# Fitting a minibinder to a bacterial AAA domain

The target is a bacterial AAA domain-containing protein, possibly just one domain of it. Its site combines an exposed strand with neighbouring helices and loops.

Target sequence: MLIKRDGYLNKLVERQNNGMVKVITGIRRCGKSFLLFKLYKEYLLNSGVNSDHIIEIALDGIDIDELRNPKVCYSYIKERITDDGLYYVLLDEVQFLDRFEEVLNSLLRIENVDGYVTGSNSKFLSKDIITEFRGEETKYIYIR

The 71-residue starting minibinder: EDVYKKIEKVGEELKGMDEYLIIIYIVPKENGNVVKVAEIFDENADLIKRYTIEYDKNGEVVEFKLEEFNQ

In silico complex, binder last:
């Protein structure tokens, strides 16, 4: 019941601000979004994180077509980072973002960002994700 | 046989499970190689598998490791 979700939540808490972007997958249906955008977000707020320091984008919405452009998405995130405190960036269904690896690479370069994304199992378990990270842009990916 | 067949086999095993969590990290190295680490947790949030794949700058696999934690 809720014990399973508490266990998964603890795995995210243990990896908080570890210098890497975390890709969350595997949970069937809407469980990934619930884990990240409900449970983990509530944990952050309850632990004292300012709501202005949590940046959320659900990339599967019809009304956010502009945000599926990688430069637009990155600019949206950057303009909301207004101080040097730690920001949590939560992207839901990142497979809908055009060239999402460019955004992830760019997020990895931002010192005060802790990034989390959800995506489909097929996208992240296969060779295809490696191809998307290998271009000339991937040679500049750094884990903070 | 090859790395991706091993990963496909992991994926097929997971289809038989009611619930699981995968957390994936992509870690660039200073030499230009990229490491993908996937940690797989079962329905009790116990780590059951971890695979690590290192790729060179051309995307060719230079190292692969699969760890099993089932008892």
């Amino acid at each position: 019941m809720l014990i399973k979700r508490d266990g998964y939540l603890n795995k995210l808490v243990e990896r908080q601000n570890n210098g890497m972007v975390k890709v969350i997958t595997g949970i069937r249906r809407c469980g990934k979004s619930f884990l990240l955008f409900k449970l983990y977000k509530e944990y952050l707020l309850n632990s004292g994180v300012n709501s202005d320091h949590i940046i959320e984008i659900a990339l599967d919405g019809i009304d956010i077509d502009e945000l599926r452009n990688p430069k637009v998405c990155y600019s949206y995130i950057k303009e909301r980072i207004t101080d040097d405190g730690l920001y949590y960036v939560l992207l839901d269904e990142v497979q809908f973002l055009d060239r999402f690896e460019e955004v992830l690479n760019s997020l990895l370069r931002i010192e005060n960002v802790d990034g989390y994304v959800t995506g489909s199992n097929s996208k992240f378990l296969s060779k295809d994700i490696i191809t998307e990270f290998r271009g000339e842009e991937t040679k500049y990916i750094y884990i903070r | 046989e090859d790395v991706y067949k091993k990963i496909e086999k992991v994926g097929e095993e997971l289809k038989g499970m009611d619930e699981y969590l995968i957390i994936i990290y992509i870690v660039p190295k200073e030499n230009g190689n990229v490491v993908k680490v996937a940690e797989i947790f079962d329905e009790n949030a116990d780590l059951i598998k971890r695979y690590t794949i290192e790729y060179d700058k051309n995307g060719e696999v230079v190292e692969f490791k699969l760890e099993e934690f089932n008892q």

Nothing here is measured in a laboratory: structures and binding outcomes alike are computed. Each candidate mutates the running best binder and replaces it only if predicted to improve on it.

## 1. p.Ile23Leu and p.Ala45Gln

Binder Ile23, on the first strand, rests against target Lys11, Arg15 and Lys22; binder loop residue Ala45 meets target Gly7 and Tyr8. What happens to binding if both change?

Predicted binding gets far weaker, with no reliable placement of the binder. Altered branching or glutamine's bulk may spoil a close fit.

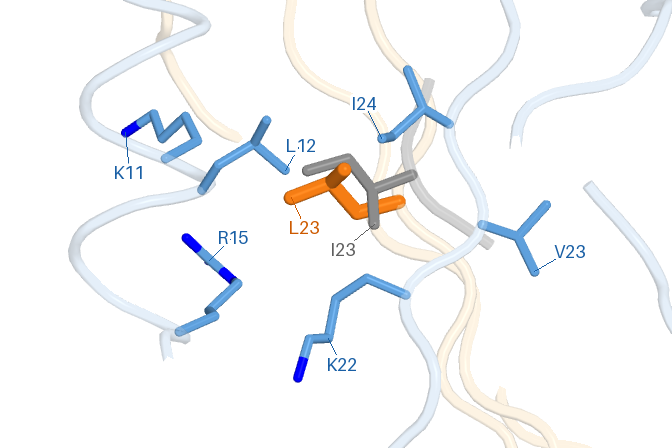
Binder p.Ile23Leu (old side chain gray, new orange) beside target Lys11, Arg15 and Lys22 (blue). Here and below, any dashes link polar atoms that lie close in one sampled model; some don't hold up in repeat predictions, and the text doesn't count them.

## 2. p.Tyr4Phe and p.Lys36Ala

The binder's helical Tyr4 touches target Lys127, and its second-strand Lys36 touches target Ile130. Which way, if any, does binding move?

It is predicted to stay put. Ala36 loses steady contact, Phe4 reaches both target residues, and binder Gly59 gains a backbone hydrogen bond to target Arg134, perhaps compensating.

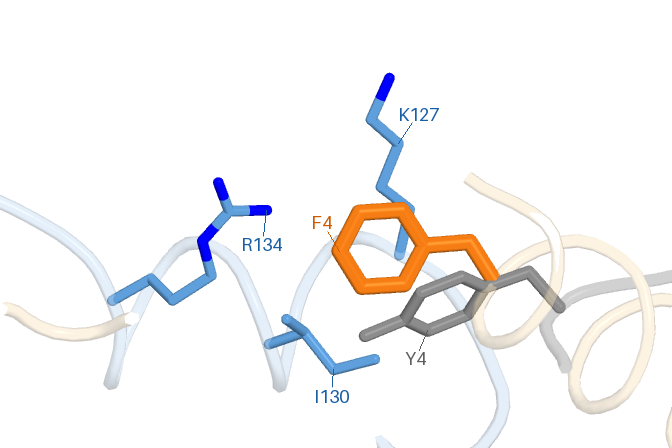
Binder p.Tyr4Phe beside target Lys127 and Ile130.

## 3. p.Asp18Tyr and p.Asn58Gln

Binder loop residues Asp18 and Asn58 graze target Arg28 and Arg134, respectively. How does this candidate compare with the running best?

Their predicted affinities match closely. Both new residues form backbone hydrogen bonds with those arginines, and Tyr18 adds packing, without evident benefit.

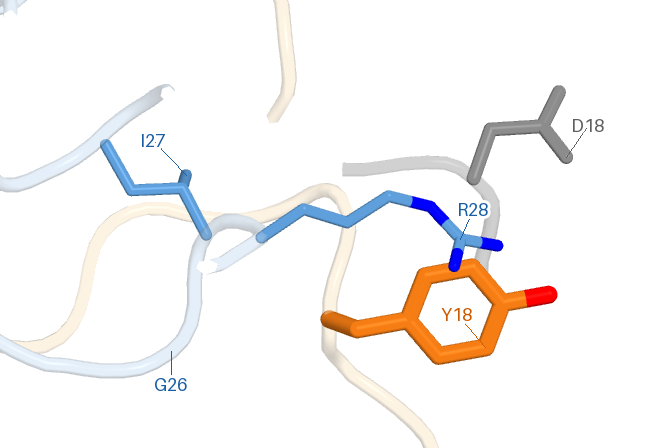
Binder p.Asp18Tyr near target Arg28, with the old binder overlaid on the new pose.

## 4. p.Ile26Phe

On the binder's first strand, Ile26 lies against target Phe133. What happens with phenylalanine here?

Predicted binding is roughly unchanged. Phe26 meets target Ile143 instead, so one hydrophobic contact may substitute for another.

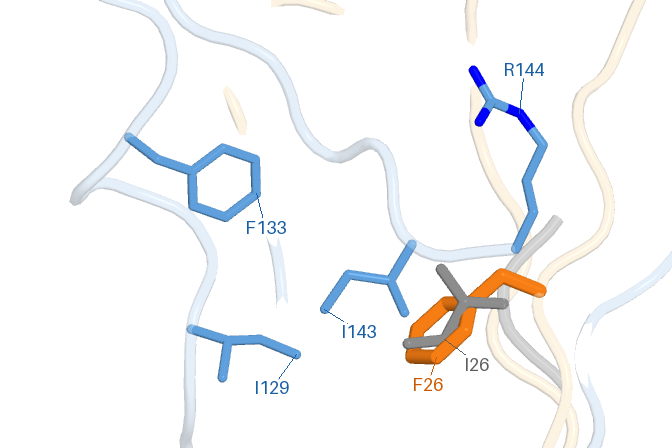
Binder p.Ile26Phe with target Phe133 and Ile143.

## 5. p.Ile26Glu and p.Glu43Asn

Binder Ile26 contacts target Phe133, while binder loop residue Glu43 skims target Lys4 and Tyr8. In what direction, if any, do these mutations move binding?

Downward, in the prediction, and the pose becomes uncertain. A charge beside the phenylalanine ring is a plausible cause, though Asn43 may contribute.

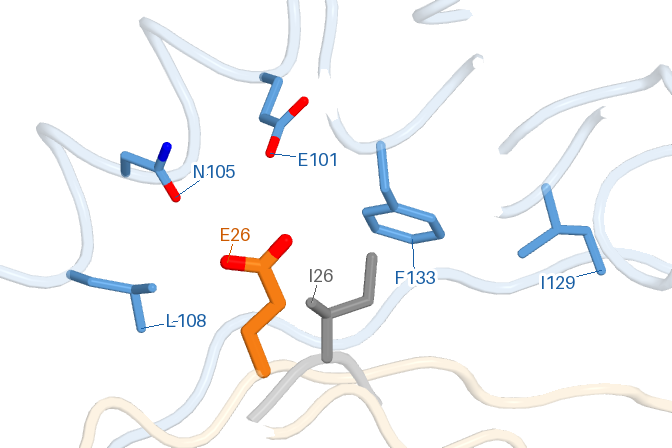
Binder p.Ile26Glu with target Leu108, Ile129 and Phe133.

## 6. p.Tyr4Glu and p.Lys36Phe

Binder Tyr4 and Lys36 still meet target Lys127 and Ile130, respectively. How do these replacements measure up?

Predicted affinity stays about level. Glu4 keeps the contact with target Lys127, and Phe36 switches to target Phe133, suggesting that both positions are tolerant.

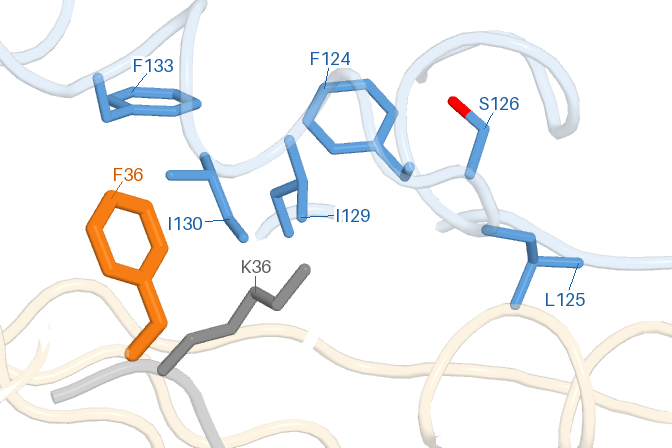
Binder p.Lys36Phe with target Ile130 and Phe133.

## 7. p.Ile24Leu and p.Asn70Pro

The binder's first-strand Ile24 pairs backbones with target Val23 and nestles against target Val23 and Phe124. Binder loop residue Asn70 has no lasting target contact. What happens when both change?

Predicted binding improves, and both mutations carry forward. Leu24 keeps the same partners and Pro70 stays unengaged, so the contacts do not explain the gain.

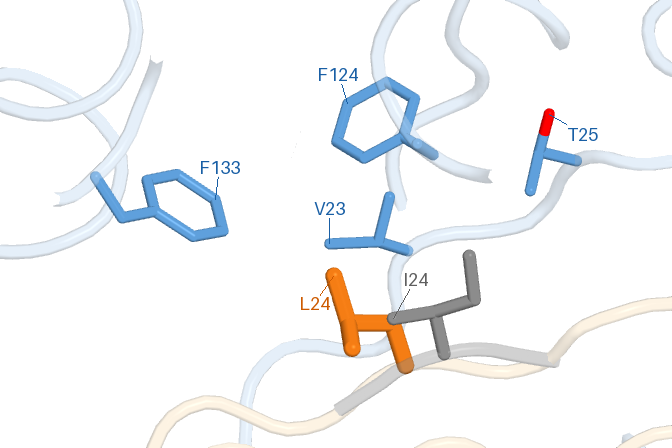
Binder p.Ile24Leu beside target Val23 and Phe124.

## 8. p.Glu8Arg and p.Glu43Leu

The binder's helical Glu8 lacks a steady target partner, and its Glu43 brushes target Lys4 and Tyr8. Does binding move, and which way?

It is predicted to fall. Neither replacement gains contact, and the binder shifts, separating its Glu19 from target Tyr8. Removing two negative charges may be unfavorable near this site's many basic residues.

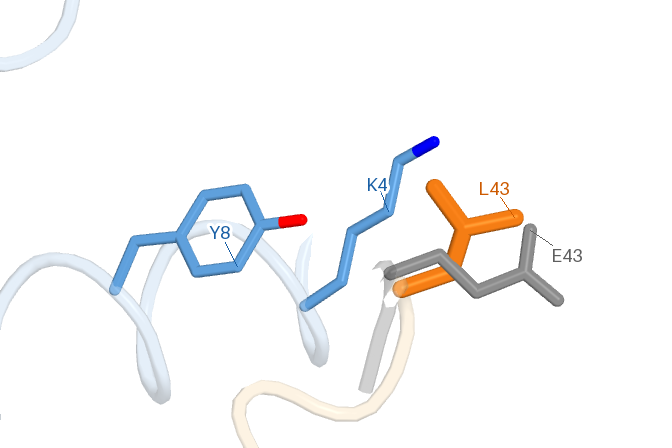
Binder p.Glu43Leu near target Lys4 and Tyr8.

## 9. p.Leu14Met and p.Leu24Ile

The binder's helical Leu14 grazes target Leu125, while its Leu24 meets target Val23 and Phe124. How does this candidate compare?

It roughly equals the running best in predicted affinity. In a shifted pose, Met14 settles against target Leu125, while Ile24 keeps its backbone bond but loses target Phe124. These changes may cancel.

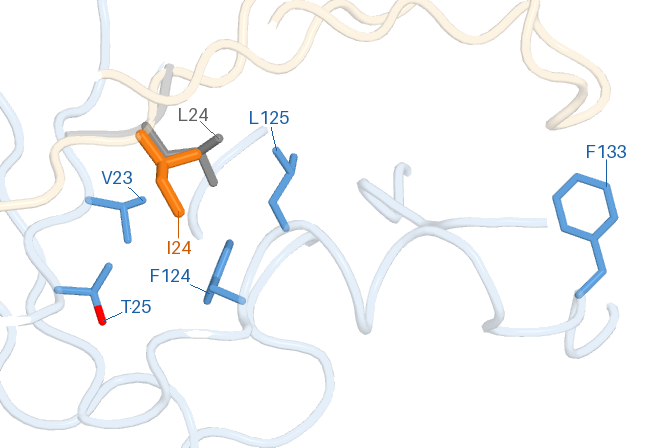
Binder p.Leu24Ile with target Val23, Phe124 and Leu125.

## 10. p.Leu14Tyr and p.Lys15Glu

Binder Leu14 only just reaches target Leu125, and its helix neighbour Lys15 has no consistent contact. What do these mutations do to binding?

They are predicted to weaken it. Tyr14 brushes target Ile27 and Asn121, and Glu15 hydrogen-bonds to target Ser122. However, the binder shifts and loses contacts at target Tyr8, Gly26 and Phe133, which probably outweighs the new bonds.

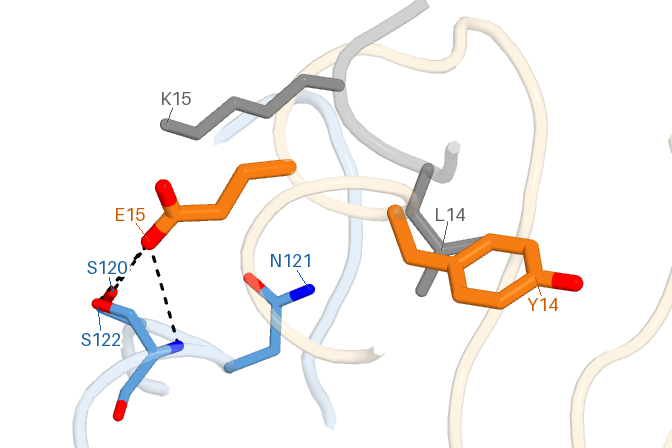
Binder p.Leu14Tyr and p.Lys15Glu near target Asn121 and Ser122, with the old binder overlaid on the new pose.

## 11. p.Leu24Phe and p.Ile26Phe

Binder Leu24 touches target Val23 and Phe124; binder Ile26 touches target Phe133. Where, if anywhere, do two rings take binding?

Predicted binding goes down. Phe24 adds target Thr25, but Phe26 leaves target Phe133 and merely skims target Met20. Since Phe26 alone is tolerated in candidate 4, Phe24 or the combined bulk may be responsible.

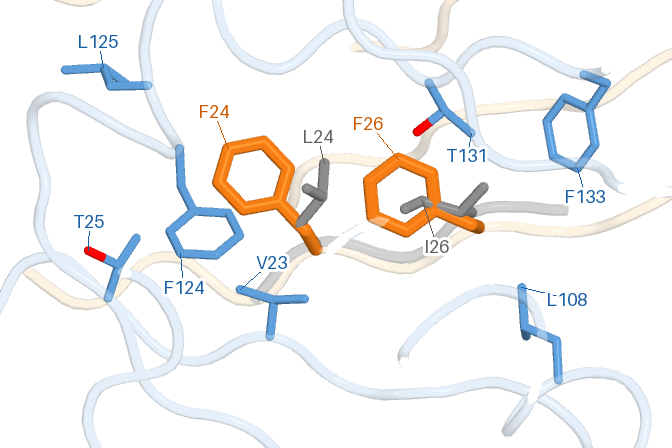
Binder p.Leu24Phe and p.Ile26Phe with target Thr25, Phe124 and Phe133.

## 12. p.Lys15Tyr and p.Ile26Lys

Binder Lys15 has no regular target partner, while binder Ile26 rests on target Phe133. How does this candidate stand against the running best?

Its predicted affinity falls far short, and no dependable pose emerges. Together with candidate 5, this suggests that position 26 tolerates neither charge, although neither candidate isolates that effect.

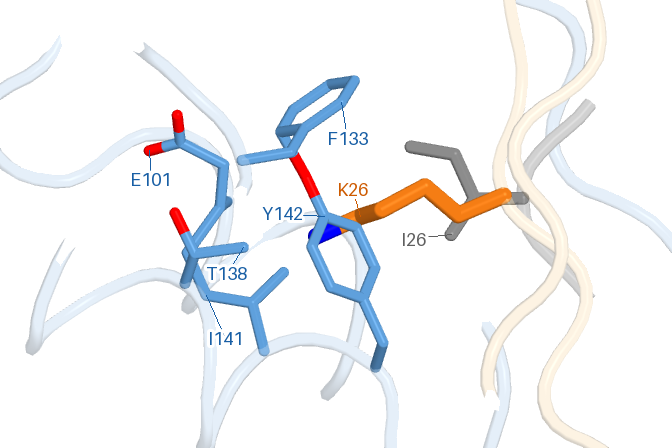
Binder p.Ile26Lys near target Phe133, overlaid on the earlier design's pose.

## 13. p.Tyr20Pro and p.Tyr25Val

Binder loop residue Tyr20 touches target Gly26 and Leu125 and pairs backbones with target Ile27. The binder's first-strand Tyr25 hydrogen-bonds to target Arg15 and lies against target Met20 and Lys22. What happens without these tyrosines?

Predicted binding weakens, and the pose shifts. Pro20 retains only the backbone bond, and Val25 only the packing. Either loss could matter.

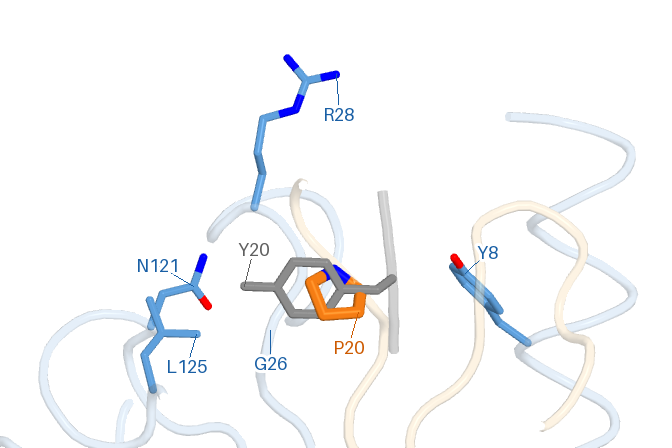
Binder p.Tyr20Pro with target Gly26 and Leu125.

## 14. p.Tyr25Leu

Now binder Tyr25, partner of target Arg15, Met20 and Lys22, changes alone. Which way, if any, does binding go?

Steeply downward, by prediction. Leu25 keeps only target Met20, and binder Ile23 also loses target Lys22. Like valine, leucine lacks the reach and hydroxyl to bond with the arginine, which likely contributes to both declines.

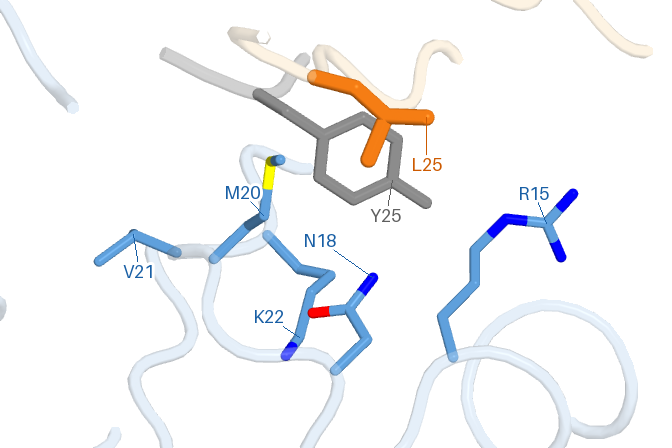
Binder p.Tyr25Leu beside target Arg15, Met20 and Lys22.

## 15. p.Tyr4Trp and p.Gly11Met

In the running best's helix, Tyr4 touches target Ile130 and hydrogen-bonds to target Arg134, while Gly11 makes no steady contact. How do larger side chains compare?

They are predicted to outperform it, and both carry forward. Trp4 covers target Ser126, Lys127 and Ile130, and Met11 reaches target Asn121 and Leu125. Broader helix packing may be the reason, even though binder Ile26 loses target Phe133.

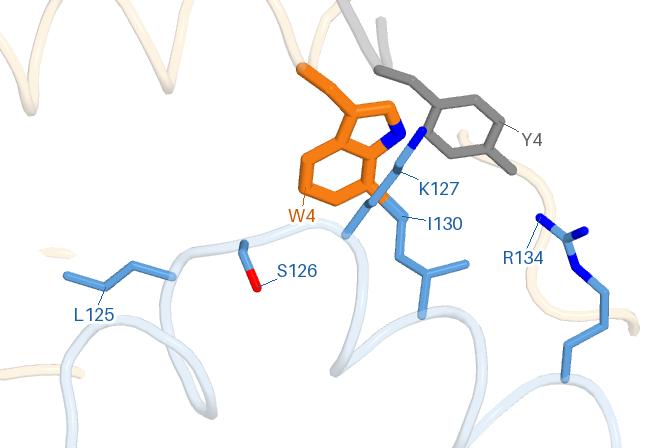
Binder p.Tyr4Trp with target Ser126, Lys127 and Ile130.

## 16. p.Lys36Trp

Binder Lys36 now just brushes target Ile129. What happens with tryptophan instead?

Predicted binding improves, making this the running best. Trp36 only grazes target Phe124 and Ile129, but the pose shifts, bringing binder Ile7 against target Lys127 and Ile130, and binder Glu8 against that same lysine. The benefit may therefore be indirect.

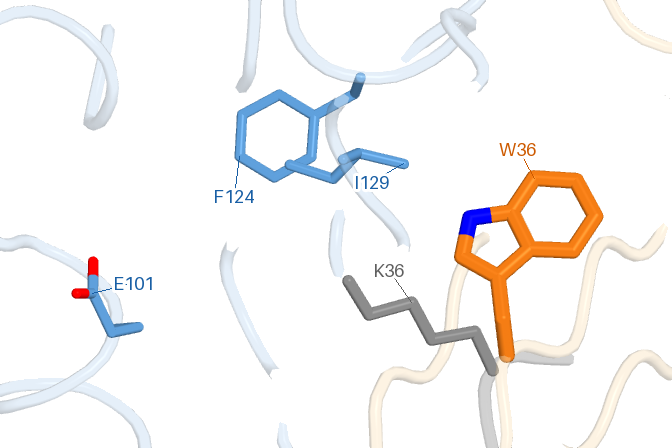
Binder p.Lys36Trp near target Phe124 and Ile129.

## 17. p.Ile22Thr

The binder's first-strand Ile22 pairs backbones with target Thr25 and presses against target Thr25 and Gly26. In what direction, if any, does threonine move binding?

Predicted binding drops sharply. Thr22 preserves the backbone bond but loses the packing, suggesting that a smaller, polar side chain cannot adequately cover this surface.

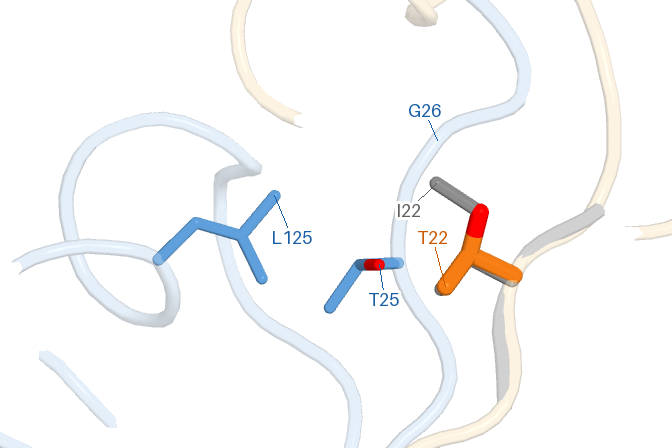
Binder p.Ile22Thr beside target Thr25 and Gly26.

## What the predictions favor

Candidate 16 is the overall best, with a confidently modelled interface and far better predicted binding than the start. It carries p.Tyr4Trp, p.Gly11Met, p.Ile24Leu, p.Lys36Trp and p.Asn70Pro.

Final sequence: EDVWKKIEKVMEELKGMDEYLIILYIVPKENGNVVWVAEIFDENADLIKRYTIEYDKNGEVVEFKLEEFPQ

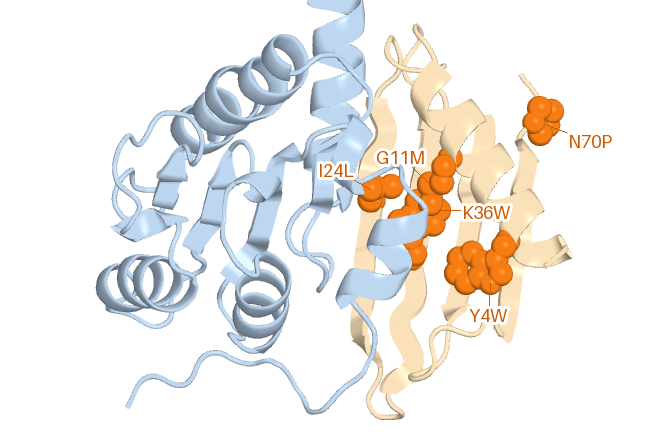
The final complex, with the target pale blue, the binder pale orange and mutated side chains as orange spheres.

The predictions favor a binder strand that pairs with target Val23 and Thr25 and supports those backbone bonds with well-fitted side chains. On the binder, that means hydrophobic Ile22, an aliphatic residue such as leucine at 24, a nonpolar residue at 26, and Tyr25 reaching target Arg15. Binder Glu39 forms a salt bridge with that arginine too, though its importance is untested.

They also favor large hydrophobic residues at binder positions 4 and 11, tested together, facing the target's Leu125 to Ile130 stretch. Tryptophan at binder position 36 may help seat that helix.

The clearest binder changes to avoid are threonine at 22 and leucine at 25. Paired mutations also argue, less directly, against charge at 26, phenylalanines at both 24 and 26, and jointly replacing Ile23 and Ala45, Glu8 and Glu43, or Leu14 and Lys15 as tried here.